# Shaping a minibinder against an Acidithrix polyketide cyclase-like protein

The target was a protein from Acidithrix ferrooxidans annotated as "polyketide cyclase / dehydrase and lipid transport", or possibly one domain of it. The site combined helices and loops, with hydrophobic side chains bordered by charged ones.

Target sequence: MAIEDLSGDIEEGSATFIFDFVHFEAKYEEVVSLLEVDQAKWLGVASREILEDQSFVTRVGPSGLISKQVEVYMGESRQAFGCVLLPIAWESHSAKFLFPRLEGDLEFSRVDETHVRLALRGSYRVPLGAFGEKIDKLIMHRMAESTVRSFLTGVSDEISSRLH

Starting binder: SSEAEELIDEFLEQYGKMKEDYVRELKAFKAANPDATEEDFEAFDDRQKAKFLKYLDKFMEKYKAAKAQ

Folding the sequences together gives this model.
Amino acid sequence: MAIEDLSGDIEEGSATFIFDFVHFEAKYEEVVSLLEVDQAKWLGVASREILEDQSFVTRVGPSGLISKQVEVYMGESRQAFGCVLLPIAWESHSAKFLFPRLEGDLEFSRVDETHVRLALRGSYRVPLGAFGEKIDKLIMHRMAESTVRSFLTGVSDEISSRLH
Amino acid sequence: SSEAEELIDEFLEQYGKMKEDYVRELKAFKAANPDATEEDFEAFDDRQKAKFLKYLDKFMEKYKAAKAQ
Repeated sequence: MAIEDLSGDIEEGSATFIFDFVHFEAKYEEVVSLLEVDQAKWLGVASREILEDQSFVTRVGPSGLISKQVEVYMGESRQAFGCVLLPIAWESHSAKFLFPRLEGDLEFSRVDETHVRLALRGSYRVPLGAFGEKIDKLIMHRMAESTVRSFLTGVSDEISSRLH
Repeated sequence: SSEAEELIDEFLEQYGKMKEDYVRELKAFKAANPDATEEDFEAFDDRQKAKFLKYLDKFMEKYKAAKAQ
């Protein structure tokens, strides 16, 4: 029996649901076309940069072994029911007490002829240990909400910049 | 309560400041320690974590007291 399986369950704990959204001025069809460029790889790169700016978290050794602070996974986009869904996940390599691991989906949908809704629906996990034991669940959730809102704002600004 | 809500706003403001301080102090640490090893950076992170946990302890005492009212 592998001990790692049991430790993995303990480390991951329960996931906490999180949802937020922003509206921004754009034509939905233009946003969809932009997301098709290079399979949205540009968005994965931009998302990492946005998170790193908001996180101010870095871990760099003298040898350059760690060259980035936040890993972002961006999955294949999928269109369903008049929206585009992009799987996304992120985690910090250092200062995990400041940036809980998150996984979920970005959702782009039409609001009207000139506005698009960008939402994140997913979950985050609190790091186990002294930090997780001390922090109130509401306070941790408010930290996660602050990070998500800033992220969504950063992504919507990046998209607007590319379209205008 | 209103006091508890004000404390949360204060915490989120301080949280943002502590992230900015972390980046600034990390840059200063790298500049002062060009031969720093992975262990040195882990020790730096541990010191930063201790500072945050110390602040968090004091905040949580105030927050729990305000929430109980």

The 69-residue binder laid two helices across the site, helix 1 facing target F56, L98, R142 and M143, and helix 2 facing target F97, F131 and K134. Every structure and binding outcome here was computed, and none was measured. Each mutant carried substitutions in the binder and was compared with the reference, the best design up to that point.

## 1. F11→Y/F41→L

Binder F11, in helix 1, rested on target I139 and M143, while binder F41, in helix 2, grazed target V60 and G61. The mutant ranked lower, and no reliable pose emerged. Tyrosine's hydroxyl may have been costly to bury between nonpolar side chains, though the leucine could also have contributed.

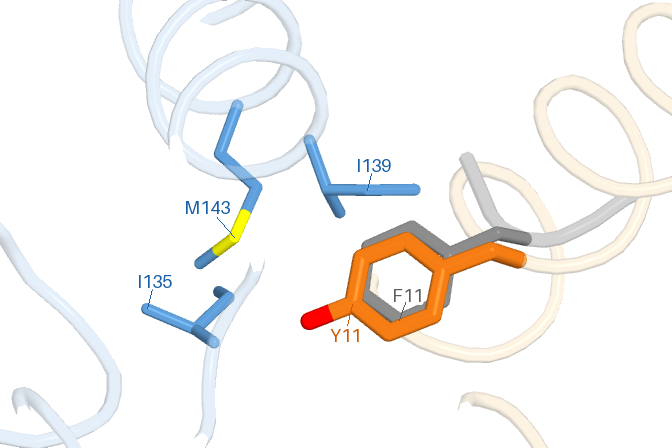
F11→Y beside target I135, I139 and M143, with the old side chain gray, the new one orange and target residues blue. In every panel, a dashed line is a polar contact in that particular model; a bond that most other predictions lack is treated as absent in the text.

## 2. K19→T/V23→I/L26→K/L53→E

Binder K19 hydrogen-bonded to the backbone of target Q54 and lay against target S55, F56 and L98. Binder V23 met target F56, binder L26 brushed target T58, and binder L53 covered target F131. This combination ranked worse and could not be placed with confidence. One plausible cost was putting a charged glutamate against an aromatic ring.

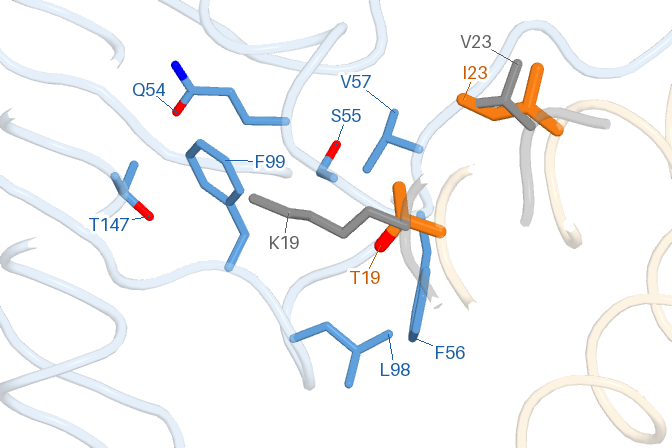
K19→T and V23→I near target Q54, S55, F56 and L98.

## 3. K19→F/F59→L

Binder K19 supplied the hydrogen bond to target Q54, and binder F59, in helix 2, leaned on target I139. The mutant came out far behind in the prediction, without a dependable pose. Phenylalanine could not donate lysine's bond, and leucine may have fallen short of target I139.

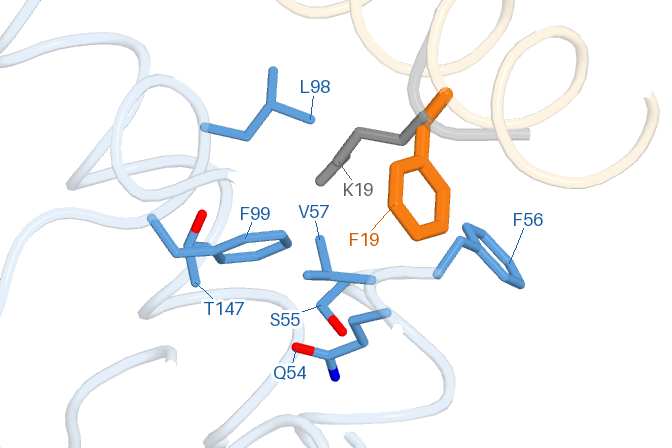
K19→F near target Q54, S55, F56 and L98.

## 4. I8→L/D45→S/L56→M/D57→A

Binder I8 touched target I139 and R142, and binder D45 skimmed target S94 and A95. Binder L56 sat on target F131 and I135, beside a salt bridge from binder D57 to target K134.

The ranking was essentially unchanged. Binder L8 moved to target L138 and binder M56 to target M143, while binder S45 made only glancing contact. The salt bridge vanished, as did some contacts elsewhere, so it seemed dispensable in this combination.

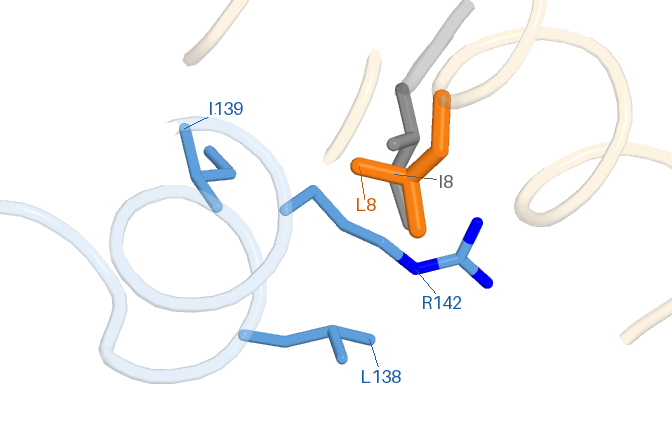
I8→L beside target L138, I139 and R142.

## 5. Y15→W/K19→Q/F41→Y

Binder Y15 lay on target L98 and M143 and hydrogen-bonded to the L98 backbone. Binder K19 bonded to target Q54, and binder F41 only grazed target V60 and G61.

The mutant ranked higher and became the reference. Binder W15 kept the packing, while binder Q19 took over the bond to target L98 and touched target F99. Binder Y41 settled against target R59 and V60. A neutral amide plausibly suited this hydrophobic loop, satisfying its backbone without bringing a charge, but the three substitutions shared the credit.

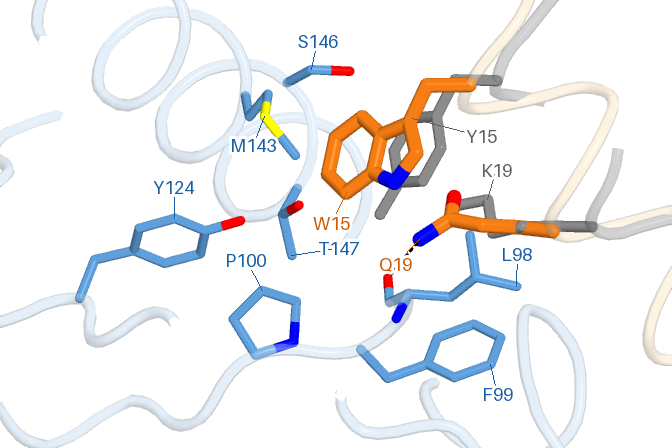
Y15→W and K19→Q among target L98, F99, P100 and M143.

## 6. E38→S/L53→M

In helix 2, binder E38 formed a salt bridge with target R59, and binder L53 covered target A130 and F131. The prediction was about level with the reference. Binder S38 gave up the bridge, while binder M53 kept leucine's partners and added target K134. Methionine appeared to be an adequate hydrophobic stand-in.

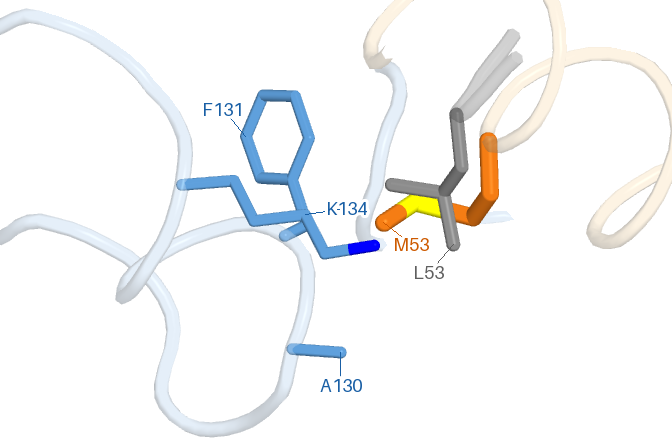
L53→M beside target A130, F131 and K134.

## 7. M18→L/Q19→W/L26→F/D45→V

Binder M18 and L26 lightly touched target L98 and V57, respectively. Binder Q19 bonded to the target L98 backbone, and binder D45 now paired with target R59. The mutant ranked far lower, with no trustworthy pose. Two polar partners had been removed, and tryptophan may have been too bulky for glutamine's place.

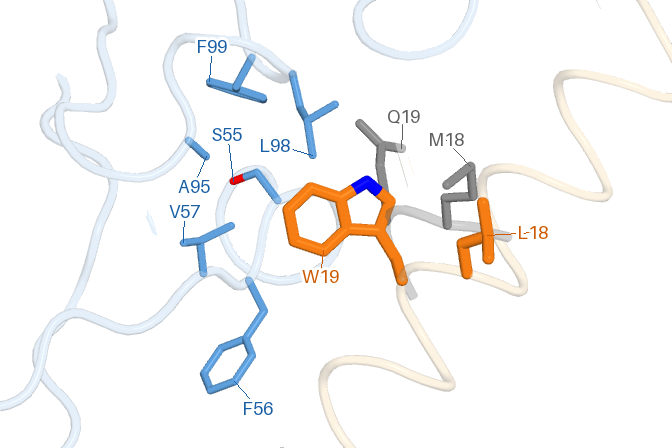
M18→L and Q19→W near target F56, L98 and F99.

## 8. K27→Q/Y63→A

Binder K27 had no lasting contact, whereas binder Y63, late in helix 2, lay against target D136 and I139. The mutant came out behind in the prediction.

The binder shifted, with its Q27 just reaching target V60 and its A63 touching nothing steadily. Binder Y22 and D45 gained hydrogen bonds, but the salt bridges to target R59 and D136 broke. Losing the tyrosine ring probably loosened this end of the interface.

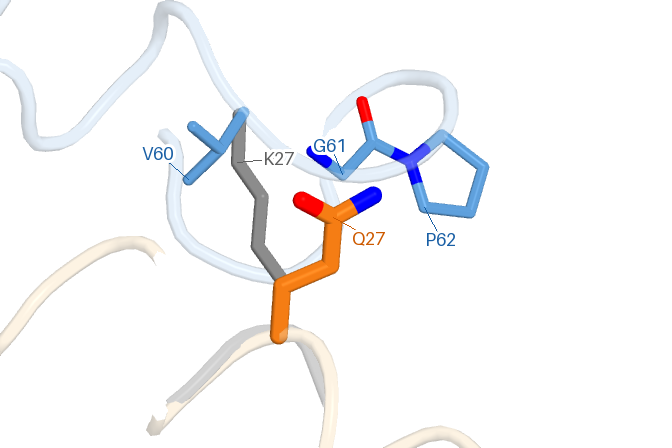
K27→Q near target V60, G61 and P62.

## 9. W15→L/Q19→S/T37→S/M60→Q

Binder W15 and Q19 both engaged target L98. Binder T37, in the connecting loop, skimmed target P62, and binder M60 skimmed target K134, D136 and I139. The mutant ranked much worse and had no convincing pose. Shrinking the side chains at 15 and 19 together may have left target L98 poorly covered.

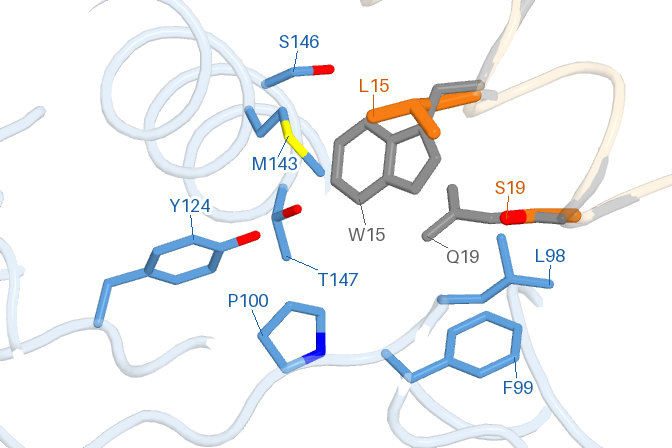
W15→L and Q19→S near target L98, F99 and M143.

## 10. D46→A/L56→F

Binder D46 had no regular partner, and binder L56 touched target F131 and K134. The mutant was predicted to bind more tightly and became the reference. Binder F56 kept those contacts and added target I135, while binder A46 stayed clear of the target. The ring may have filled more space, but alanine's preference for helices could equally have helped.

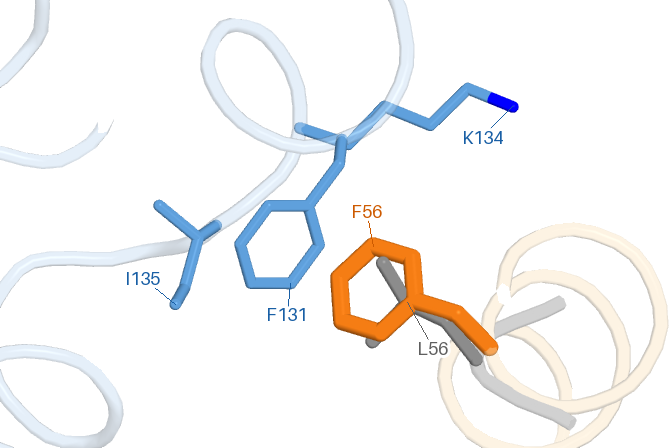
L56→F beside target F131, K134 and I135.

## 11. K27→A/D45→E

Binder K27 still lacked steady contact, and binder D45 only brushed target R59, S94, A95 and F97. This pair ranked better and was carried forward.

Binder E45 hydrogen-bonded to the target A95 backbone, probably thanks to its extra methylene, while binder A27 remained unengaged. Binder Y22 picked up target Q69, although contacts with target V57, T58 and R59 were lost.

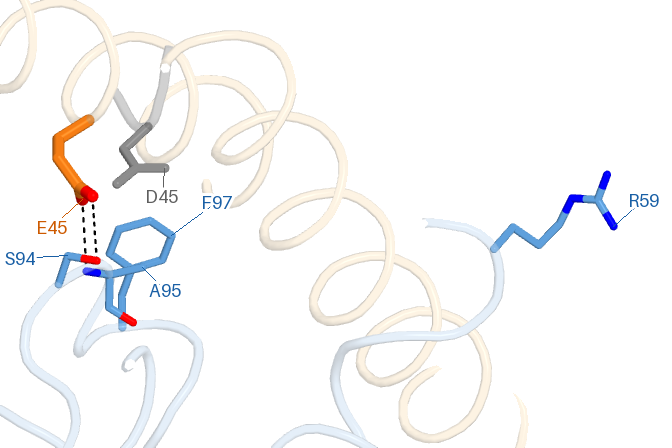
D45→E near target R59, S94, A95 and F97.

## 12. F11→S/F52→Q

Binder F11 covered target I139 and M143, and binder F52, in helix 2, nestled among target F97, L98 and F131. The ranking fell far lower, and the prediction settled on no credible pose. Polar replacements for both rings likely stripped away much of the interface's hydrophobic center.

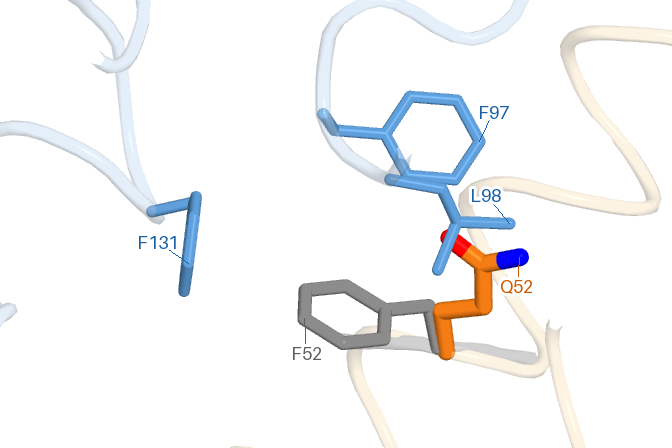
F52→Q among target F97, L98 and F131.

## 13. Q19→G/Y63→I

Binder Q19 bonded to target L98 and lay against target L98 and F99, while binder Y63 met target D136 and I139. The mutant was predicted to bind far more weakly, and its placement was uncertain. Glycine offered no side chain and tends to destabilize helices, and isoleucine may have lacked tyrosine's reach.

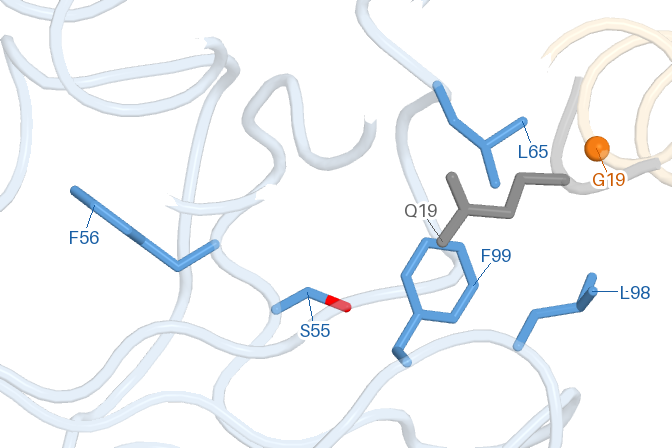
Q19→G near target F56, L98 and F99.

## 14. D9→E/W15→F/K49→E/F56→L

Binder D9 formed a salt bridge with target R142. Binder W15 now bonded to the target L98 backbone and touched target P100 and M143. Binder K49 lay on target F97, and binder F56 on target F131, K134 and I135.

The mutant came out ahead in the prediction and became the reference. Binder E9 kept the bridge, and binder F15 packed against target L98, P100 and M143 without a hydrogen bond. Binder E49 still lay on target F97, and the restored binder L56 gave up target I135. These contacts did not clearly explain the gain, but neither a donor at 15 nor a ring at 56 was essential.

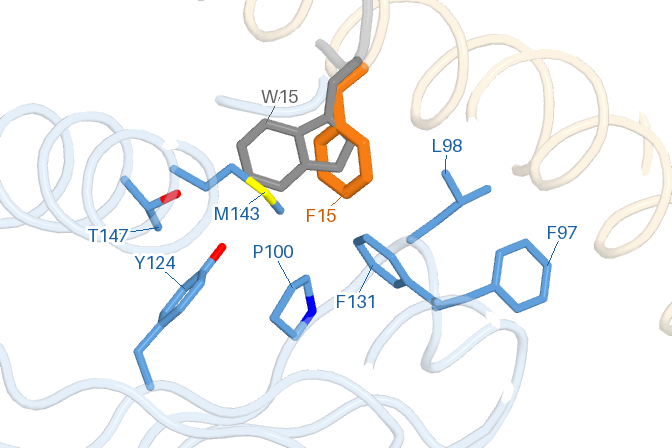
W15→F among target L98, P100 and M143.

## 15. Q19→N/E20→N/V23→R/L53→A

Binder Q19 held target L98 and F99, while binder E20 and V23 touched target F56 and V57, respectively. Binder L53 covered target A130 and F131. The mutant ranked far worse.

The pose moved, with binder N19 bonding to the target F56 backbone and binder R23 to the backbone of target E52 and D53. Binder N20 lost contact, binder A53 kept only target F131, and binder F15 left target L98. The new hydrogen bonds apparently did not repay the lost packing.

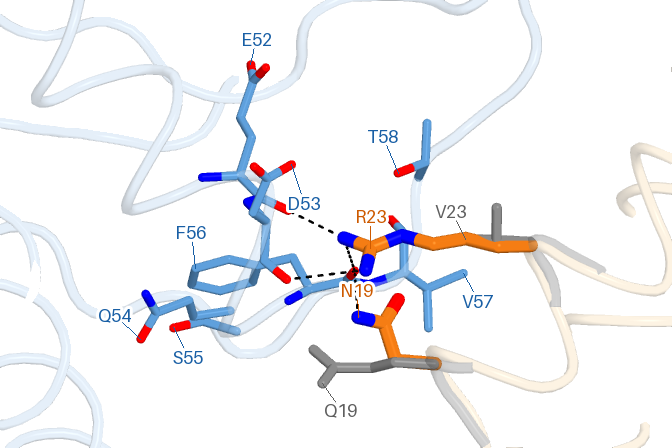
Q19→N and V23→R near target E52, D53 and F56.

## 16. I8→V/E49→V/F59→L

Binder I8 touched target L138 and R142, binder E49 target F97, and binder F59 target I139. Together these substitutions ranked lower. Binder V8 traded target L138 for I139, and binder V49 stayed on target F97, but binder L59 lost steady contact. As suspected for mutant 3, leucine may have been too short there. Contacts with target F56 and V57 also disappeared.

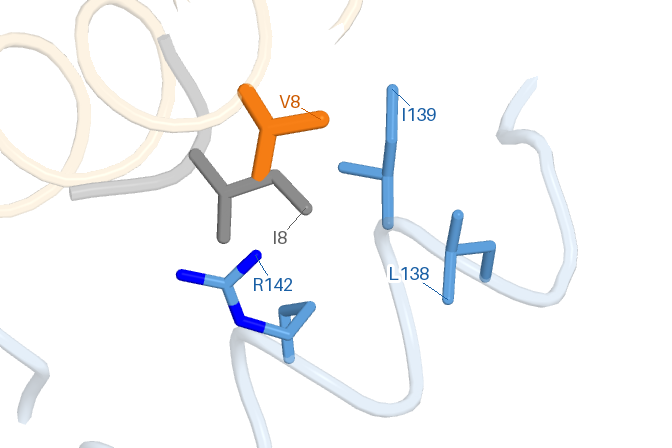
I8→V beside target L138, I139 and R142.

## 17. E5→G/Q19→L/R24→W/L53→I

Binder E5 paired with target R142, and binder Q19 bonded to target L98. Binder R24 grazed target V60, and binder L53 covered target A130 and F131. The prediction put this mutant far behind.

In a shifted pose, binder G5 and W24 had no steady partners, and binder L19 touched target F99 without a hydrogen bond. Binder I53 kept its packing and added target K134. Losing the salt bridge and the backbone bond was a likely cost.

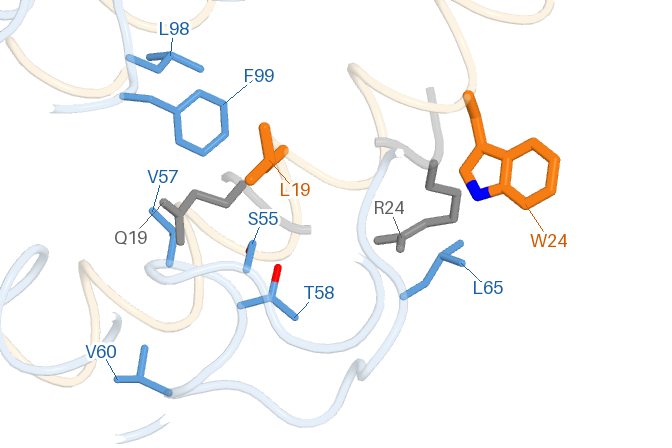
Q19→L and R24→W near target V60, L98 and F99.

## 18. E5→R/E20→S/M60→L

Binder E5 bridged to target R142, binder E20 lay on target F56, and binder M60 skimmed target K134, D136 and I139. The mutant ranked much lower. Binder S20 gained hydrogen bonds to the backbone of target S55 and F56, and binder L60 met target K134, but binder R5 had no lasting partner. Replacing an acid with a positive charge near target R142 may have outweighed those additions.

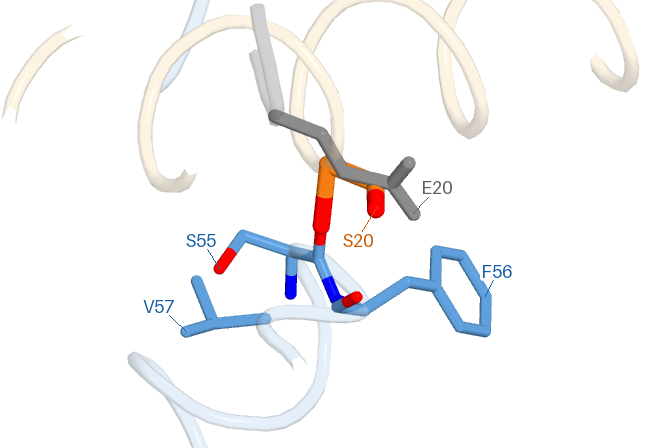
E20→S beside target S55, F56 and V57.

## What this target wants from a binder

Mutant 14 was the best design, ranking far higher than the start with a confidently predicted interface. It carried D9→E/Y15→F/K19→Q/K27→A/F41→Y/D45→E/D46→A/K49→E.

Final binder: SSEAEELIEEFLEQFGKMQEDYVRELAAFKAANPDATEEDYEAFEARQEAKFLKYLDKFMEKYKAAKAQ

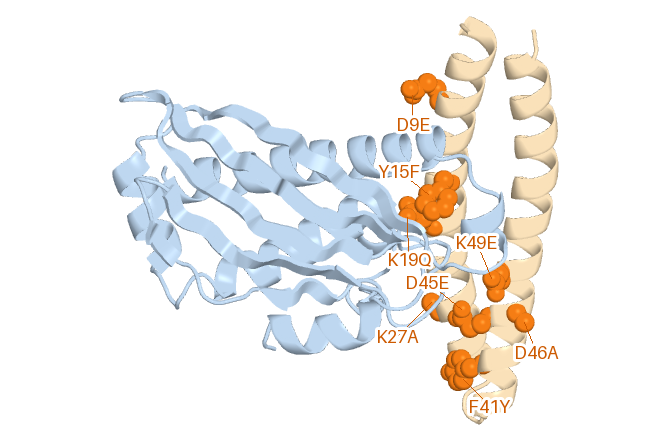
The final complex, with the target pale blue, the binder pale orange and side chains that differ from the start as orange spheres.

Since substitutions always came in groups, the preferences at single positions are inferences. The predictions favored a hydrophobic center, with binder F11 and F59 on target I139, binder F15 on target L98 and M143, and binder F52 among target F97, L98 and F131. Binder I8, L12 and Y63 extended this packing. Leucine or methionine suited binder position 53, and leucine or phenylalanine position 56, both facing target F131.

Along the target's loop, the predictions favored polar groups with enough reach: binder Q19 to the L98 backbone, binder Y22 to S94 and binder E45 to the A95 backbone. Every mutant that replaced Q19 ranked far lower. At the rim, they favored acids at binder positions 5 and 9 facing target R142. Binder D57 paired with target K134, though it seemed less critical, and binder K67 with target D136.

The predictions argued against making the central rings polar, shrinking binder F59 or Y63, placing positive charge near target R142, and trading hydrophobic packing for peripheral hydrogen bonds.